Q: A tyrosine stands out at the start of one helix of this target, a head-tail connector protein from Limosilactobacillus, or possibly one domain of it. How does a minibinder meet it?

Target: MKEGLEMATIDEDLASFKAALVLDYITDDDSQLIKGYITTAQSYVQNAVDPAADLTKYPQYRFAYLMLAESWYLNRDVDMEKTPYQVLSCIQQLRGFIGVKP

Starting binder: SRVRKSQRLRLIRKDGSEEIFNFSAVEEVPDSEIDESVREFLENVKLFYRFVRHTVLKENPDIKEAIIDSEIEIDGKKLKIKHILKQ

Folding the sequences together gives this model.
């Protein structure tokens, strides 16, 4: 039974993203774009590990989706969307933490 | 050629405690693409450095030092890069 772990809010994730990118002067439109990358990255990592599992208690989950979102944002004008291997490594580690058995 | 990439992120807090994250990948790369793999590795190291410097450290003011050890190995030949970030 899952209890009580508080997931970072989208607003907290956005603040972290802005700080990481030194985005002191962004518009509401830019904020919505960045929130979209974060939301999509959260779904990507969740689905890659286990769509039903509670990942919120593992620091690797937020590490992975924030790094992935940042990578997508910074590379949005360049082709290739190679997922950083650190994100892939986190996904593998998360699978191990939640007991995805062989 | 066999290409192995790895990073170790060591976060040292002001109270002396440490947290370690390890990341790795292995892939087989055609010989004609090895220079591109090295270039991609270097770009990825820059991306990771930026993420640690601007996201991880900013989110965790209790961390006094982050040490990033990055390595790419191609058929036994290694390139190593170390970054030390303090706040």
């Amino acid at each position: 039974m899952k209890e009580g772990l508080e997931m970072a809010t989208i607003d907290e994730d956005l603040a972290s993203f802005k700080a990481a990118l030194v985005l002191d002067y962004i518009t509401d439109d830019d904020s919505q774009l960045i929130k979209g990358y974060i939301t999509t990255a959260q779904s990507y990592v969740q689905n890659a590990v286990d769509p039903a599992a509670d990942l919120t208690k593992y620091p690797q989950y937020r590490f992975a989706y924030l790094m992935l979102a940042e990578s997508w944002y910074l590379n949005r004008d360049v082709d290739m969307e190679k997922t950083p291997y650190q994100v892939l490594s986190c996904i593998q580690q998360l699978r191990g933490f939640i007991g995805v058995k062989p | 050629s066999r290409v192995r990439k790895s990073q170790r992120l060591r976060l040292i807090r002001k109270d002396g405690s440490e947290e370690i994250f390890n990341f790795s990948a292995v892939e087989e790369v055609p010989d004609s693409e090895i220079d591109e793999s090295v270039r991609e590795f270097l770009e990825n190291v820059k991306l990771f450095y930026r993420f640690v410097r601007h996201t991880v450290l900013k989110e965790n003011p209790d961390i006094k030092e982050a040490i990033i050890d990055s390595e790419i190995e191609i058929d036994g030949k290694k390139l190593k890069i170390k970054h030390i970030l303090k706040q």

A: The binder's first two strands and first helix gather around that residue, the target's Tyr85, and the helix continues across the target's Phe63 and Met67 toward Ser16. All structures and binding effects here are predictions, and none is measured.

Q: What happens with tryptophan in place of the binder's Phe23, on the second strand, and tyrosine in place of Arg50, on the first helix?

A: The variant underperforms the starting design in silico. Originally, Phe23 rests against the target's Phe63, Gln86, Ser89 and Cys90, and Arg50 against its Leu74. The variant has no reliable predicted pose. Tryptophan may be too bulky, but either change could be responsible.

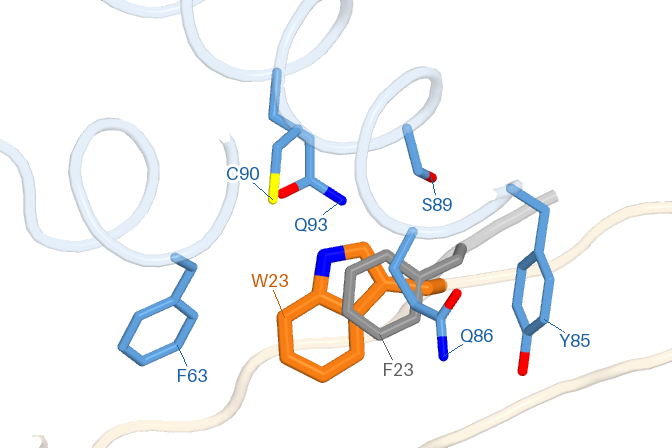
Tryptophan in place of Phe23 near the target's Phe63, Gln86, Ser89 and Cys90, with the old side chain gray, the new one orange and target residues blue. Each close-up shows one of several predicted models, with close polar atoms joined by dashes; a bond that most other predictions lack is treated as absent in the text.

Q: And isoleucine in place of Ser6 on the first strand, with tryptophan in place of Glu40 and aspartate in place of Glu59 on the helix?

A: It comes out about level, so the starting design remains the current lead. Position 6 only grazes the target's Tyr85 either way. Trp40 trades a salt bridge with the target's Lys82 for packing against it. Asp59 loses the hydrogen bond to the target's Ser16 but keeps the salt bridge with Arg62.

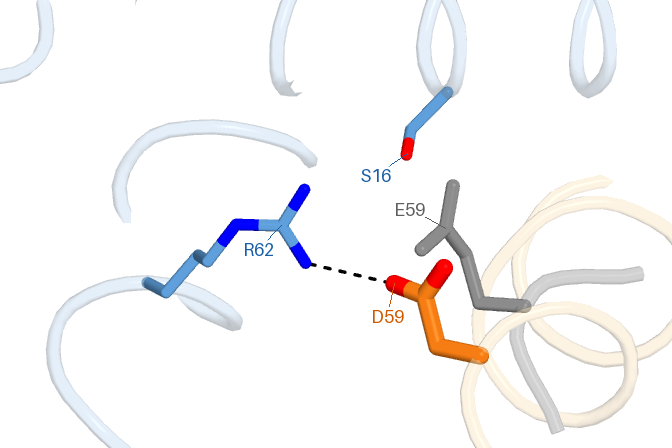
Aspartate in place of Glu59, with the target's Ser16 and Arg62.

Q: What about isoleucine in place of Phe23 and leucine in place of Glu40?

A: This pair underperforms in silico. It removes both the ring lying on the target's Phe63 and the charge paired with its Lys82, but the modelled pose is too uncertain to show which matters.

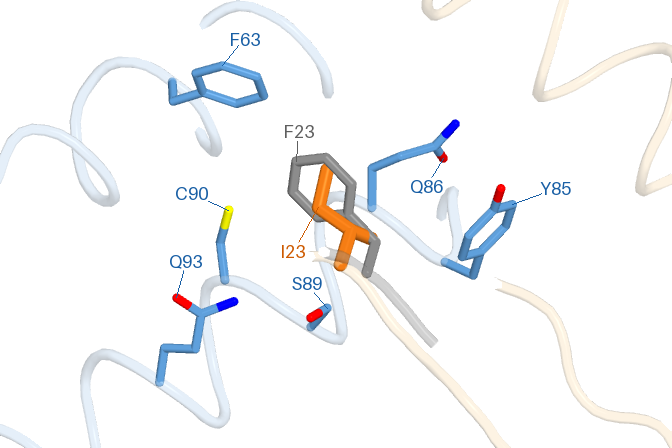
Isoleucine in place of Phe23, near the target's Phe63, Gln86, Ser89 and Cys90.

Q: Glutamate in place of Ser24, on the second strand?

A: The prediction is essentially unchanged, and the change is not kept. Ser24 just brushes the target's Tyr85 and Ser89, while Glu24 hydrogen-bonds to Ser89 through its own backbone, which requires no particular side chain.

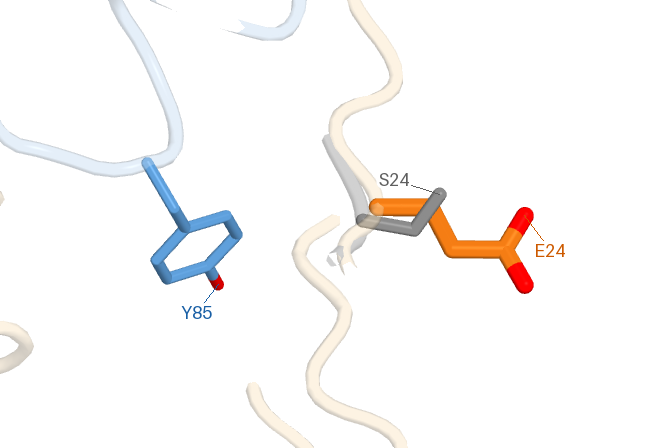
Glutamate in place of Ser24, with the target's Tyr85.

Q: How does isoleucine in place of both Phe23 and the helix residue Asn44 fare?

A: It underperforms the current lead in silico. Asn44 lies against the target's Tyr85 and hydrogen-bonds to Gln86, something an isoleucine side chain cannot do. No dependable pose emerges, and the effects of the two changes cannot be separated.

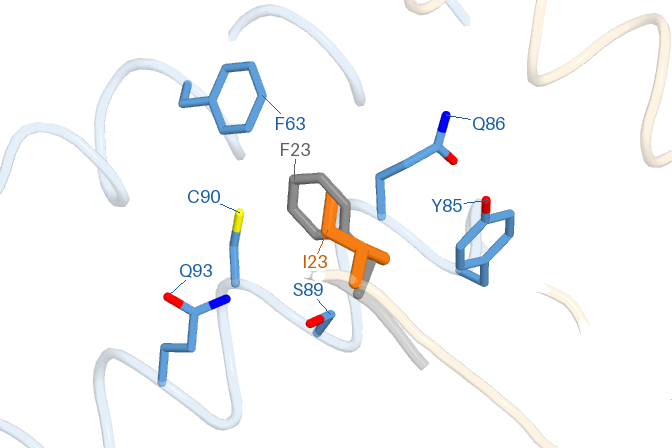
Isoleucine in place of Phe23, beside the target's Phe63, Tyr85 and Gln86.

Q: Tyrosine in place of Arg13 on the first strand, and histidine in place of Phe51 on the helix?

A: Together they outperform the starting design in silico, and the variant becomes the current lead. Position 13 has no lasting contact before or after. Phe51 sits on the target's Phe63, Leu66 and Met67; His51 gives up Met67 but adds a hydrogen bond to Glu70. A polar ring plausibly suits a greasy patch with an acidic edge, though neither change is tested alone. Elsewhere, the binder's Phe41 settles on the target's Tyr85, while its Leu9 leaves Phe63.

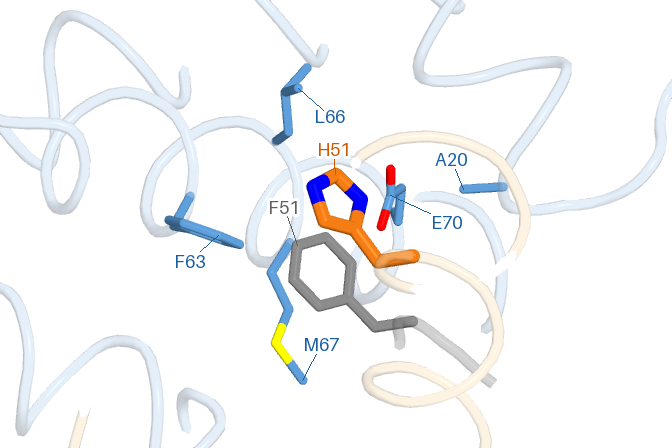
Histidine in place of Phe51, with the target's Phe63, Leu66, Met67 and Glu70.

Q: On this new background, what do isoleucine in place of Phe23 and leucine in place of Glu40 do?

A: The pair underperforms in silico here too. Ile23 keeps the target's Gln86 and Ser89 but exchanges Cys90 for Tyr85, and Leu40 has no steady partner to replace Lys82. The helix contacts also shift, with the binder's Leu47 leaving the target's Ser71 and its Phe48 leaving Met67. The cost may therefore extend beyond the changed positions.

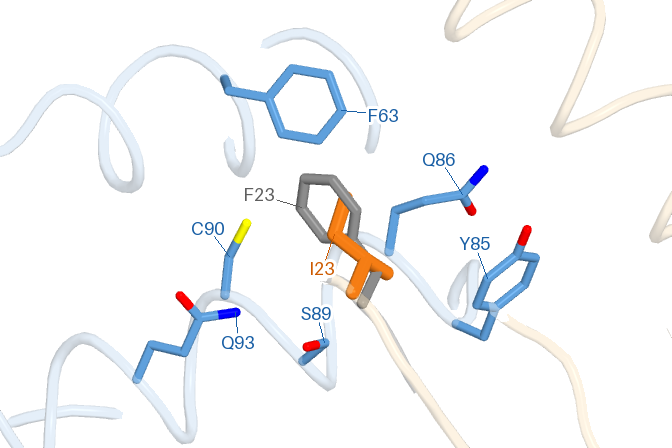
Isoleucine in place of Phe23, with the target's Tyr85, Gln86, Ser89 and Cys90.

Q: Asparagine in place of Glu59?

A: In silico, it underperforms the current lead. Glu59 hydrogen-bonds to the target's Ser16 and forms a salt bridge with Arg62, whereas Asn59 hardly reaches either. Since the similarly short aspartate is tolerated in an earlier combination, the missing negative charge is the likelier cause.

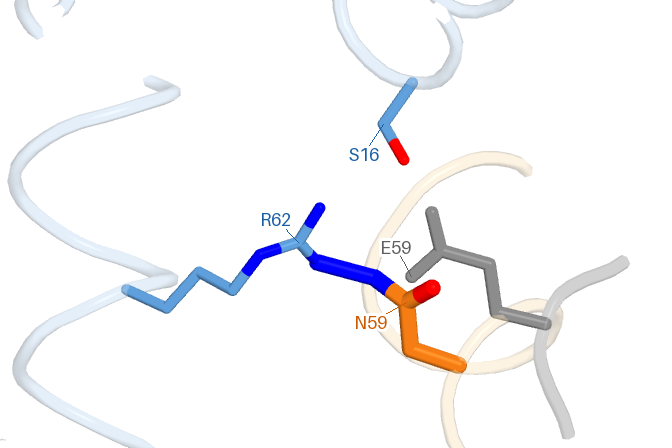
Asparagine in place of Glu59, with the target's Ser16 and Arg62.

Q: What of leucine in place of Ser24 and valine in place of Ala25 on the second strand, plus glutamine in place of Glu59?

A: That combination underperforms in silico. Leu24 gains a backbone hydrogen bond to the target's Ser89, and Val25 leans on Tyr85 as alanine does. Gln59 keeps the bond to the target's Ser16 but loses the salt bridge with Arg62. This again suggests that the charge matters, although the strand changes may contribute.

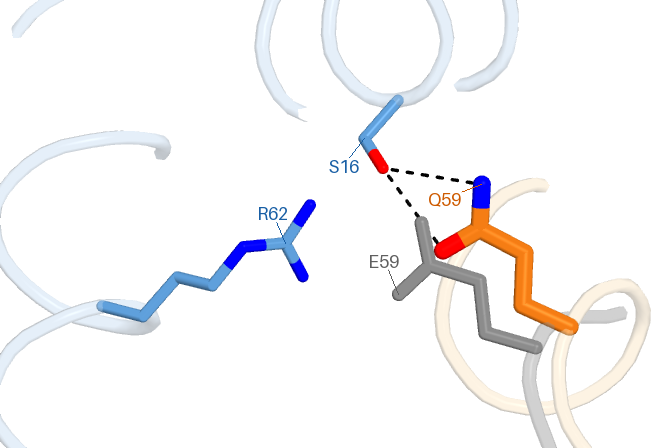
Glutamine in place of Glu59, with the target's Ser16 and Arg62.

Q: Arginine in place of Phe23?

A: It underperforms in silico by a wide margin. Phe23 fits against the target's Gln86, Ser89 and Cys90, and with arginine the binder has no trustworthy pose. A long, positively charged side chain is probably hard to accommodate on this uncharged patch.

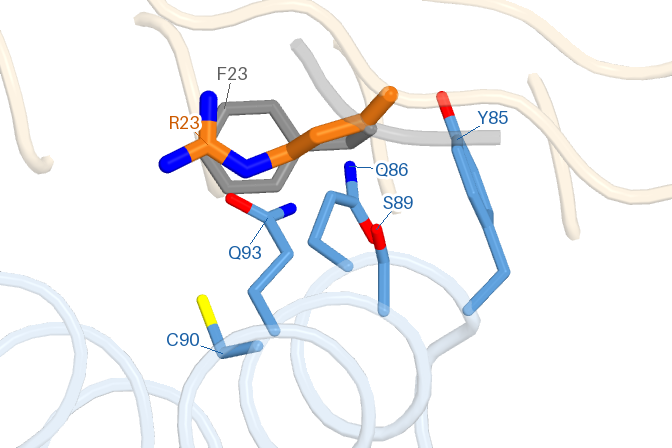
Arginine in place of Phe23, laid onto the earlier design's pose, near the target's Gln86, Ser89 and Cys90.

Q: Serine in place of Thr55, on the helix?

A: This variant strongly outperforms the current lead in silico and replaces it. Thr55 touches the target's Ser16 and hydrogen-bonds to its backbone. Ser55 keeps both interactions, adds a hydrogen bond to the Ser16 side chain and contacts Ala20. The binder's His51 also gains packing on the target's Ala20 and Glu70. Removing a methyl group seems to let the helix nestle closer while retaining the useful hydroxyl.

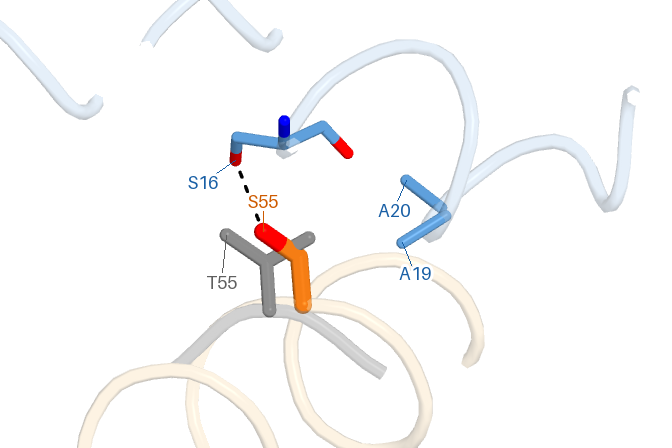
Serine in place of Thr55, with the target's Ser16, Ala19 and Ala20.

Q: Isoleucine in place of Arg50?

A: The result is a variant that underperforms badly in silico. In the current lead, Arg50 lies along the target's Leu21, whereas Ile50 only skims Ala20. Farther off, the binder's Phe41 loses the target's Tyr85 and its Asn44 loses Pro84. Arginine's long, flexible stem may provide a reach that a short, branched side chain lacks.

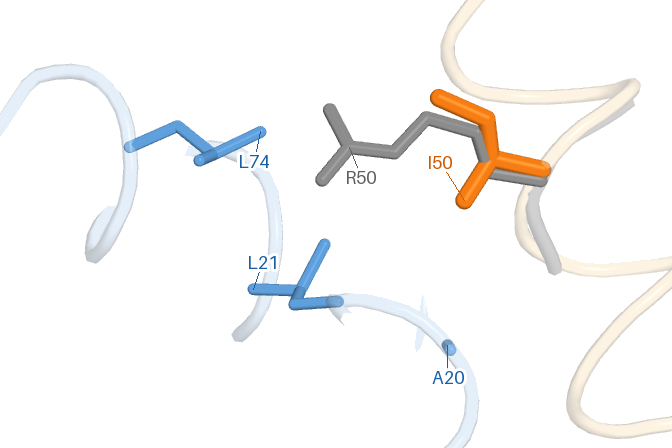
Isoleucine in place of Arg50, with the target's Ala20, Leu21 and Leu74.

Q: Aspartate in place of Asn44?

A: Aspartate outperforms asparagine in silico and is carried forward. Like Asn44, it packs against the target's Pro84 and Tyr85 and has a backbone hydrogen bond to Gln86, but it also bonds to the backbone of Tyr85. That residue begins a helix, where exposed backbone NH groups tend to welcome a negative charge, a likely reason for the gain. The binder's Ser6 also gains a backbone bond to Tyr85, though its Ala25 loses that tyrosine and its Glu59 loses the target's Ser16.

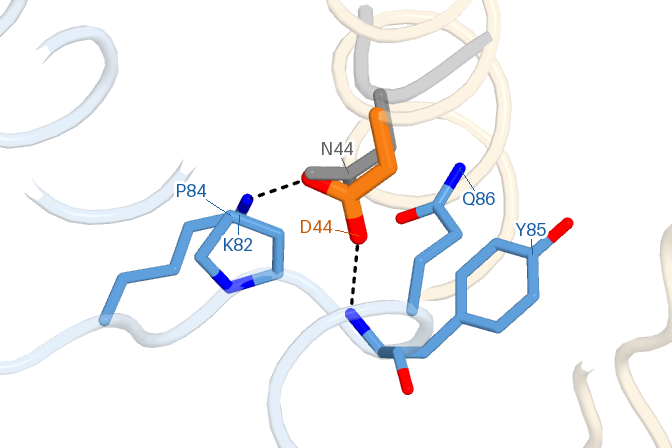
Aspartate in place of Asn44, with the target's Lys82, Pro84, Tyr85 and Gln86.

Q: What about phenylalanine in place of Leu11 on the first strand, serine in place of Lys14 in a loop, and asparagine in place of Phe23?

A: The combination outperforms the current lead in silico, and all three changes are kept. Positions 11 and 14 make no steady contact in either form. Asn23 gives up the target's Phe63 and Cys90, stays against Gln86 and Ser89, and hydrogen-bonds to Ser89 and Gln93. A compact amide may suit these polar neighbors, though the other changes could help indirectly. The binder's Glu59 regains its bond to the target's Ser16, while its Gln7 loses one to Gln86.

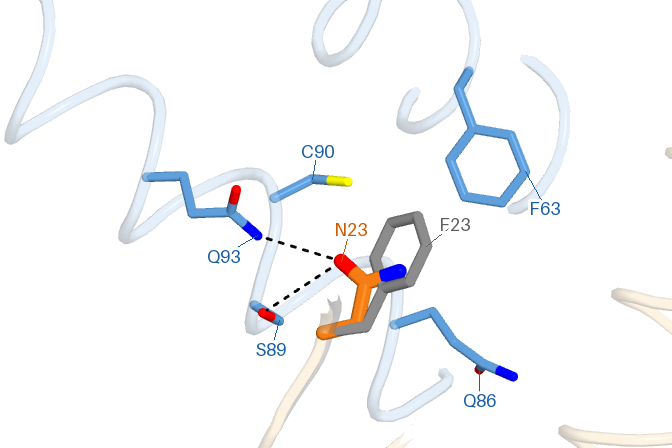
Asparagine in place of Phe23, with the target's Phe63, Gln86, Ser89, Cys90 and Gln93.

Q: Isoleucine in place of Gln7, on the first strand?

A: It underperforms heavily in silico. Both side chains lie against the target's Tyr85 and Gln86, so the local contacts do not explain the drop. The losses appear on the neighboring strand, where the binder's Phe21, Asn22 and Asn23 part from the target's Pro59, Gln93 and Gln86, respectively. The branched side chain may disturb how that strand sits.

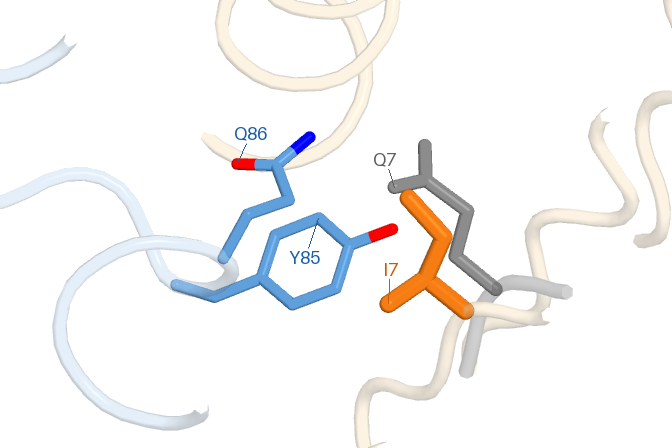
Isoleucine in place of Gln7, with the target's Tyr85 and Gln86.

Q: Aspartate in place of Glu40?

A: The two are about even in silico, and glutamate stays. Each rests against the target's Lys82 without a salt bridge, so length appears to matter little here.

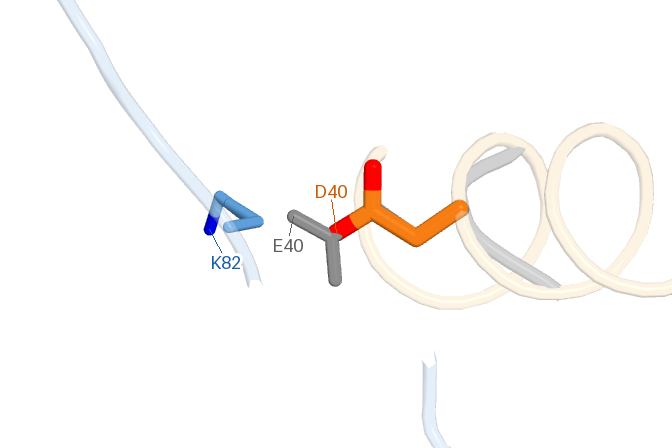
Aspartate in place of Glu40, with the target's Lys82.

Q: Which design is best overall?

A: The one that combines Phe11, Tyr13, Ser14, Asn23, Asp44, His51 and Ser55. It far outperforms the starting design in silico, and its interface is predicted with confidence.

Final binder: SRVRKSQRLRFIYSDGSEEIFNNSAVEEVPDSEIDESVREFLEDVKLFYRHVRHSVLKENPDIKEAIIDSEIEIDGKKLKIKHILKQ

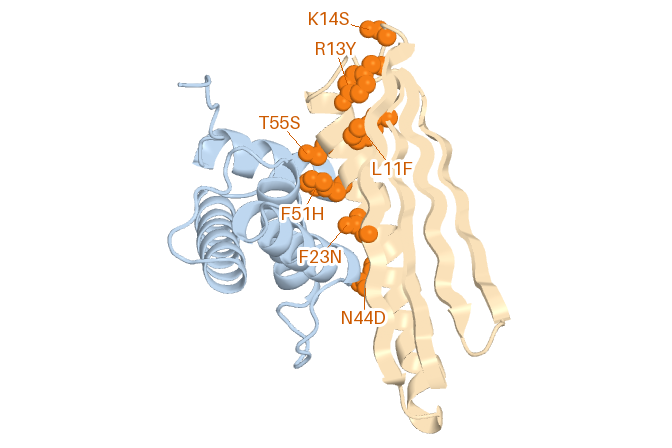
The final complex, with the target pale blue, the binder pale orange and the side chains that differ from the start as orange spheres.

Q: What does this target want from a binder?

A: The predictions favor a hydrophobic core surrounded by well-fitted polar groups. The binder's Leu47 and Phe48 cover the target's Met67 and Phe63, while its Lys5, Gln7, Ala25 and Phe41 surround Tyr85. Single changes support a small hydroxyl at binder position 55 for the target's Ser16, aspartate at 44 for the Tyr85 backbone, and a negative charge at 59 for Arg62. Histidine at 51, facing the target's Glu70, and asparagine at 23, facing Ser89 and Gln93, are favored only as parts of combinations. Position 40 appears more forgiving.

The predictions argue against isoleucine replacing the binder's Gln7 or Arg50, a neutral amide at 59, and arginine at 23. Tryptophan and isoleucine at 23 are also doubtful, though they only appear alongside other changes.